Mutating a minibinder against a VOC family protein

The target was a VOC family protein from a Clostridiales bacterium, possibly a single domain of it.

Target sequence: MLKGLHHIAILASDRAETLAFYEALGFVVTENHVRAERKDEIIFMEQAGVVLELFISAGNPPRVSFPEAYGLRHVAFRVEDASAAREVLIRKGYAPQELRHDTFTGDAMFFVMDPDGLPIEIHE

Starting minibinder, 68 residues: GKEEEIEELIRMIAAIFAALEKGPKTKRLKARYIAQLKRYIAALEKLIEENGADEFAEELEEFKERLQ

A model of the two together, with the target as the first chain:
Amino acid sequence: MLKGLHHIAILASDRAETLAFYEALGFVVTENHVRAERKDEIIFMEQAGVVLELFISAGNPPRVSFPEAYGLRHVAFRVEDASAAREVLIRKGYAPQELRHDTFTGDAMFFVMDPDGLPIEIHE
Amino acid sequence: GKEEEIEELIRMIAAIFAALEKGPKTKRLKARYIAQLKRYIAALEKLIEENGADEFAEELEEFKERLQ
């Protein structure tokens, strides 16, 4: 039935901060559509077969992060070297958590929040 | 569990303090991080109280002091 992940849709508050964050992870803009009547913009970004559909819209309530609610908890991306990725994010002024190791595989991983507080897991 | 959620929130708060110490690249990112700290510290206080997780109370007070 299902053939794979088509895209992930993310609602975001700030165009420049959101693009900068996902570009720092290696995504590139492939398409955008300004929707003047809806007062938003849809931006597609792609990397390694992953498609992000970003809805840039001001004035929405903040994401509910704590206490945890039912629904999508986080998104995890594969990387070859988690430590190196973490250092890149630090140099760009972002707030990655400390490097940890998966309790089942021993592979390195860490979390970083996108600009609106969406948890992004970076995992070897 | 509730302890795992508290620990994760502590990690998020610590990461933001570390980023603020190194200096965010823009005033906008700095302001966003300060706002996140206020929300996350308030959420941490609530989680500790509601779950009787007194073992984290000292860390909470340290975070509150650093924010001021």

The site combined nonpolar target residues such as F66, A95 and M113 with accessible loop backbone and the charges of D14, E68, R100 and D116. The binder met it with two helices and their connecting loop. Nothing was measured in the laboratory: all structures and effects on binding were computed. Each mutant was made from, and compared with, the baseline, meaning the best design up to that point.

Mutant 1. Here E5T and Y33L were examined. Binder E5, in helix 1, had rested against target F66, P67 and E68 and hydrogen-bonded to the E68 backbone; Y33, in helix 2, had bonded to the backbone of target A95. Predicted binding was greatly diminished, and the baseline stayed. T5 reached only F66, while L33 grazed target G93 and A95. Threonine is short and leucine has no hydroxyl, so the lost backbone bonds probably mattered.

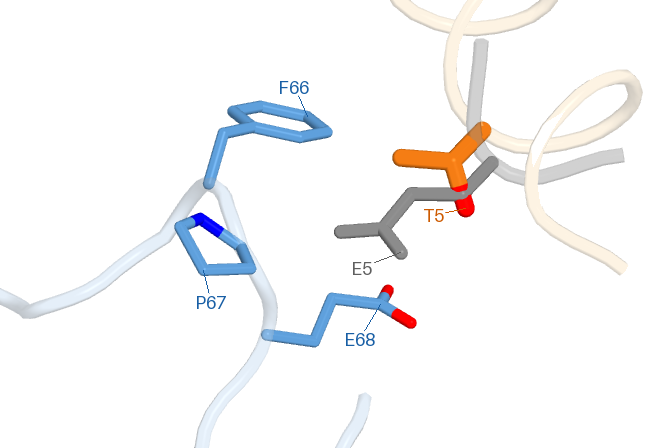
E5T beside target F66, P67 and E68, with the old side chain gray, the new one orange and target residues blue. In every panel, a dashed line is a polar contact in that particular model; the text goes by what most predictions agree on, which may be fewer bonds.

Mutant 2. E5K came with R28K and Y40H in helix 2. E5 had gripped the target's F66–E68 loop, R28 had met target D14 and E17, and Y40 had leaned on target M113. Our model suggested that the trio hindered recognition, and it was dropped. K28 preserved the salt bridge to D14, but K5 only brushed F66 and H40 had no lasting partner, which cast suspicion on those two.

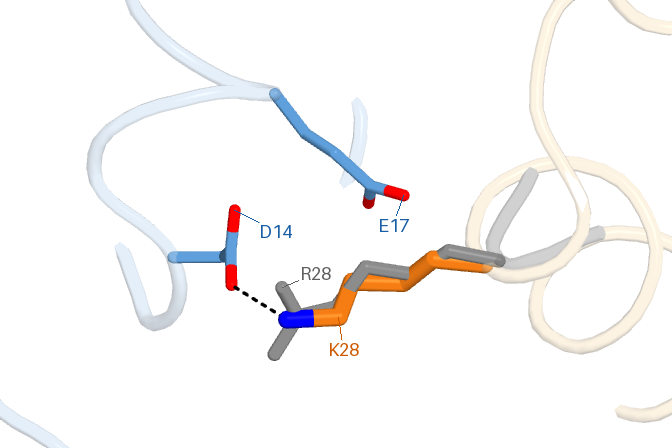
R28K beside target D14 and E17.

Mutant 3. M12L changed a helix 1 residue lying against target F66 and M113, and R32P replaced a helix 2 arginine bonded to target P115 and D116. When both went into the binder, predicted affinity fell sharply, so neither was kept. The binder could not be placed reliably. Proline lacks the backbone hydrogen that a helix needs and may have distorted helix 2, though M12L could also have contributed.

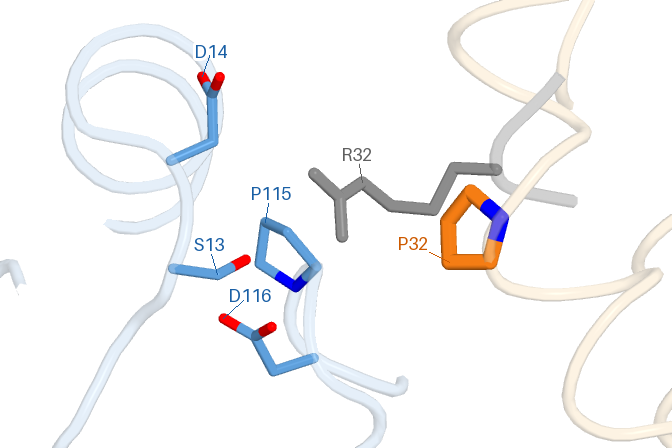
R32P with target S13, D14, P115 and D116.

Mutant 4. E5D shortened the side chain bonded to the target's E68 backbone, and L29Q replaced a helix 2 leucine touching target Y94. The computed verdict was weaker binding, leaving the baseline in place. D5 lost its bond yet stayed near E68's negative charge, and Q29 turned to bond with the target's G93 backbone. Binder E8 also lost its salt bridge to target R100. The new contacts apparently did not repay these losses.

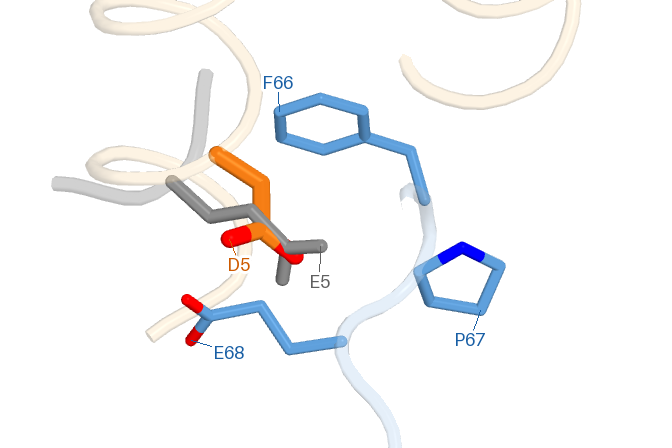
E5D beside target F66, P67 and E68.

Mutant 5. E8K and K22E reversed two charges in helix 1. E8 had hydrogen-bonded to target Q97 and paired with R100, while K22 had lain against target I90. The prediction: a far worse binder, which was discarded. No dependable arrangement emerged, so repulsion between binder K8 and target R100 remained only a possibility.

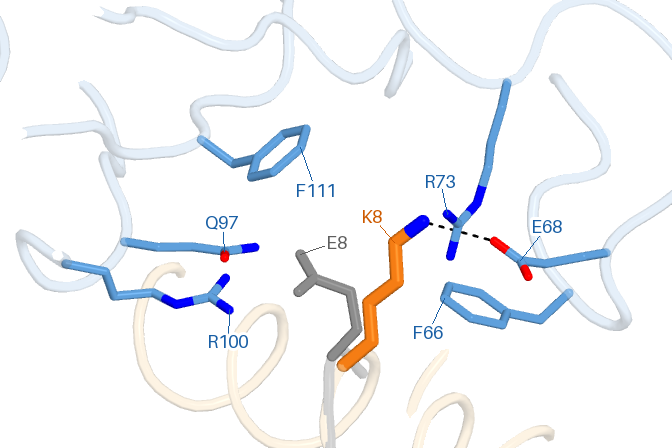
E8K with target F66, E68, Q97 and R100.

Mutant 6. E5Q removed the charge next to target E68, and Y33D replaced the tyrosine bonded to target A95. Introducing them was predicted to lower binding greatly, and the baseline stood. The model settled on no trustworthy complex. A short, charged aspartate seemed a poor substitute for an aromatic ring, but the two effects could not be separated.

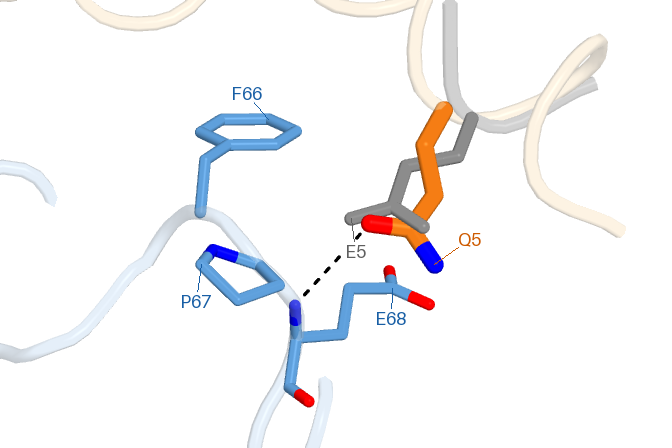
E5Q beside target F66, P67 and E68.

Mutant 7. Here R11K and L47I were examined. R11, in helix 1, had lain along target Q97 and R100; L47, in helix 2, had skimmed target F66 and P67. Modelled binding was diminished, and both were dropped. I47 remained marginal, while K11 lost the close contacts but stayed near R100's like charge. Binder E8 also lost its bond to Q97. Arginine's broad, flat tip may have offered packing that lysine could not.

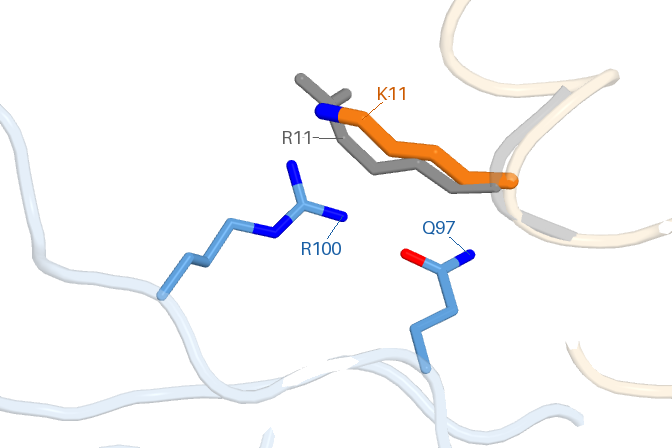
R11K beside target Q97 and R100.

Mutant 8. P24N altered a loop proline that had hardly reached target G93, and R28K again altered the partner of target D14 and E17. Our model suggested that the pair enhanced recognition, and it became the baseline. N24 hydrogen-bonded to the backbone of target I90 and R91, and binder K25 shifted from target K92 to G93. Since K28 merely preserved existing contacts, asparagine's bonding amide was the likelier cause, though it was never tested alone.

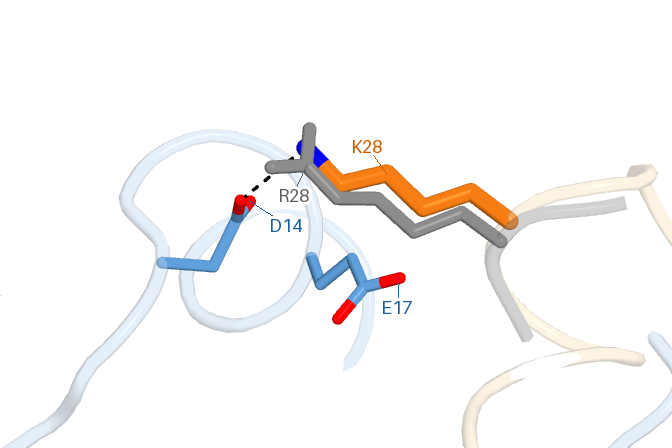
R28K with target D14 and E17.

Mutant 9. L9A and K22R, in helix 1, came with Q36M in helix 2. L9 had touched target F66, K22 had touched target I90, and Q36 had bonded to the target's P115 backbone. With these in the binder, predicted affinity rose, and all three were carried forward. A9 still met F66, R22 added a bond to the target's Y94 backbone, and M36 settled against target P115 and D116. Binder Y40 also reached target S65. Arginine's extra hydrogen-bond donors and methionine's flexible, nonpolar chain may both have helped.

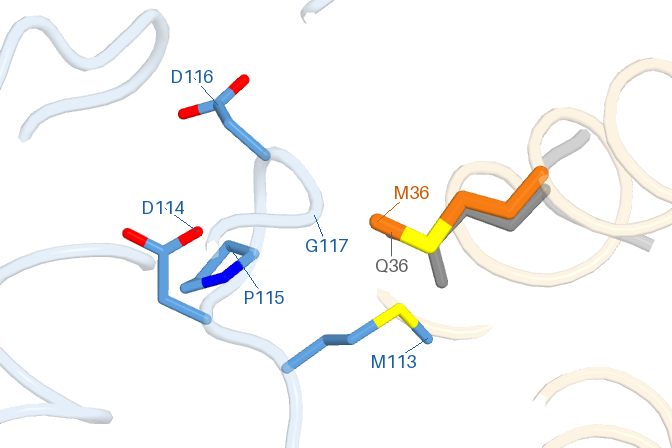
Q36M beside target M113 through G117.

Mutant 10. R32Q and M36W both lay in helix 2. R32 had hydrogen-bonded to target S13 and the P115 backbone and formed a salt bridge with D116; M36 had covered P115 and D116. The model's estimate was weakened binding, so the baseline remained. W36 spread onto target M113 and G117, but Q32 kept only the backbone bond. Broader coverage apparently could not replace arginine's charge and reach.

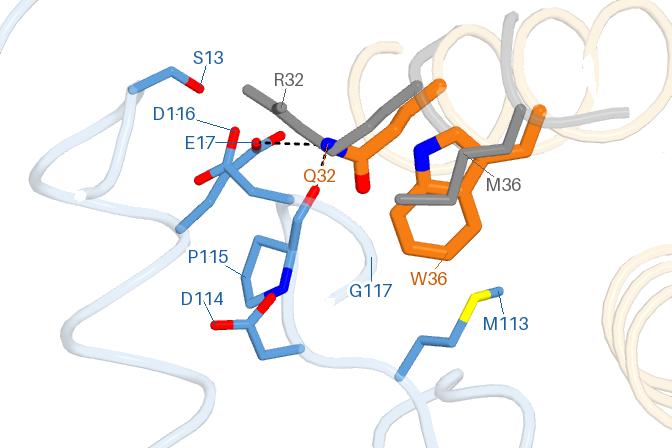
M36W and R32Q with target S13, M113, P115, D116 and G117.

Mutant 11. E5R reversed the charge facing target E68, and A15F enlarged a helix 1 alanine nestled against target A95 and Q97. The computed result: a much worse binder, not retained. R5 formed a salt bridge with E68 but gave up the backbone bond and loop packing. F15 left A95 for target Q97 and E98, and binder M12 lost target F66. The ring may have pushed helix 1 out of its close fit.

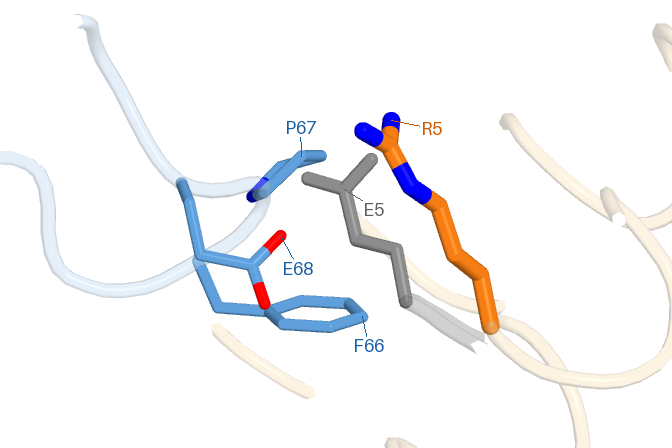
E5R beside target F66, P67 and E68.

Mutant 12. R22E replaced the arginine touching target I90 and bonded to the Y94 backbone, while L29F enlarged the leucine against Y94. Introducing them lowered predicted binding steeply, and they were set aside. The binder shifted, bringing E22 to target G93 and F29 to target E17, and pulling binder M12 off target M113. Losing the hold on Y94 plausibly let it slide.

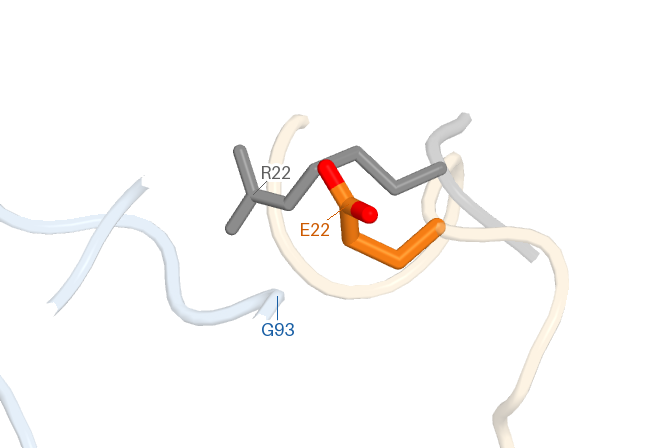
R22E near target G93, with the old binder laid onto the new pose.

Mutant 13. Here N24L and R32Y were examined. N24 had bonded to target I90 and R91, and R32 to target S13, P115 and D116. Predicted binding was severely diminished, and the baseline held. L24 merely grazed target G93, while Y32 turned toward target D14 and E17, bonding to D14. Leucine's side chain cannot hydrogen-bond and tyrosine lacks a positive charge, so each probably removed an anchor.

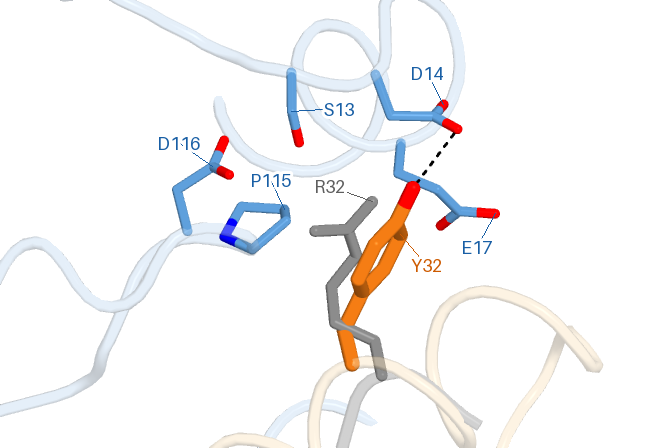
R32Y among target S13, D14, E17, P115 and D116.

Mutant 14. E5Q returned, neutralizing the glutamate on the target's F66–E68 loop, together with K25T in the binder's loop, where lysine had rested on target G93. Our model suggested enhanced recognition, making this the baseline. Q5 kept the E68 backbone bond without the like charge, and T25 bonded to the G93 backbone. Binder E8 and M36 gained contact with target F66 and M113, respectively. Either mutation could have supplied the benefit, and the result pointed toward Y33D as the trouble in mutant 6.

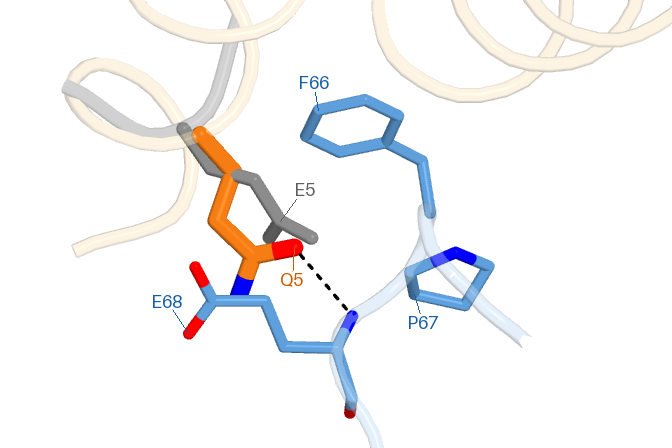
E5Q with target F66, P67 and E68.

Mutant 15. A19G, in helix 1, joined L29I and R39H in helix 2. The old residues had touched target A95, Y94 and P62, respectively. Once these were in the binder, expected affinity fell a long way, and none was kept. I29 still met Y94, but G19 scarcely reached A95, binder A15 lost it, and H39 only skimmed target R63. Glycine may have both removed useful packing and loosened the helix, although its share was not isolated.

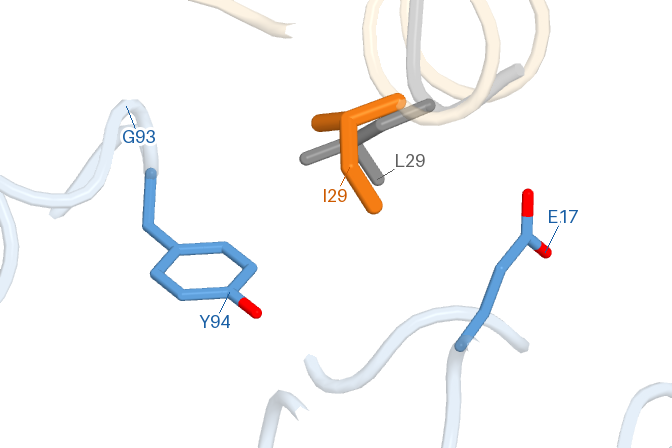
L29I beside target E17, G93 and Y94.

Mutant 16. Q5E restored the acid at the position bonded to target E68, and E8F replaced a glutamate that had touched target F66 and bonded to Q97. Introducing both was predicted to leave binding about the same, and the baseline stayed. E5 regained its earlier loop contacts along with the like charge, while F8 lay against target F66 and F111 without the Q97 bond. Aromatic packing may have offset the costs, or both changes may have been nearly neutral.

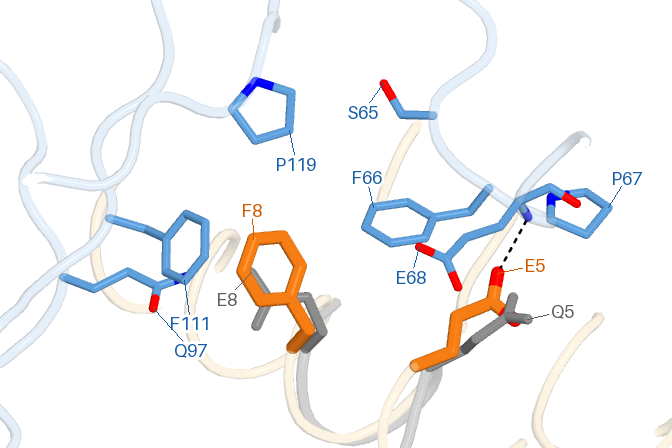
Q5E and E8F with target F66, P67, E68, Q97 and F111.

The best design was mutant 14, which carried E5Q, L9A, K22R, P24N, K25T, R28K and Q36M. Its interface was modelled with confidence, and it was predicted to bind far better than the starting design.

Final sequence: GKEEQIEEAIRMIAAIFAALERGNTTKKLKARYIAMLKRYIAALEKLIEENGADEFAEELEEFKERLQ

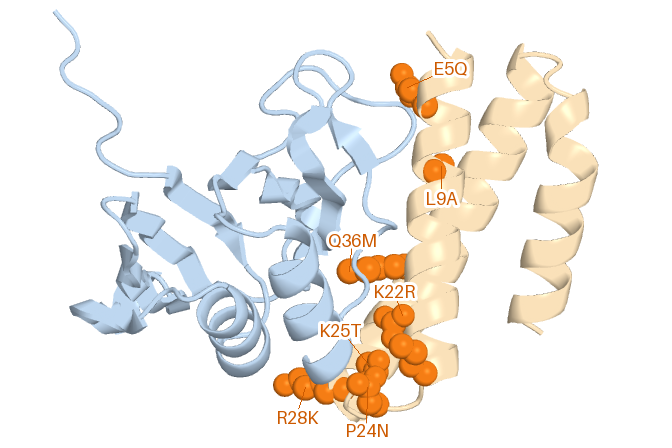
The final complex, with the target pale blue, the binder pale orange and side chains that differ from the start as orange spheres.

Overall, the predictions favored a binder that hydrogen-bonded to the target's backbone: Q5 to target E68, R22 to Y94, N24 to I90 and R91, T25 to G93, Y33 to A95 and R32 to P115. Positive residues at binder positions 28 and 32 paired with target D14 and D116. Nonpolar contact came from binder M12, M36 and Y40 around target M113, from L29 against target Y94, and from small alanines at 15 and 19 over target A95. Binder position 8 appeared to accept either glutamate or an aromatic ring, while position 5 suited a side chain of glutamine's length.

The predictions went against designs that shortened position 5 or made it positive, reversed the charge at 8 or 22, replaced R32 or Y33, crowded position 15, or put proline or glycine in the contact helices. Because the mutations always came in groups, each of these preferences remained an inference.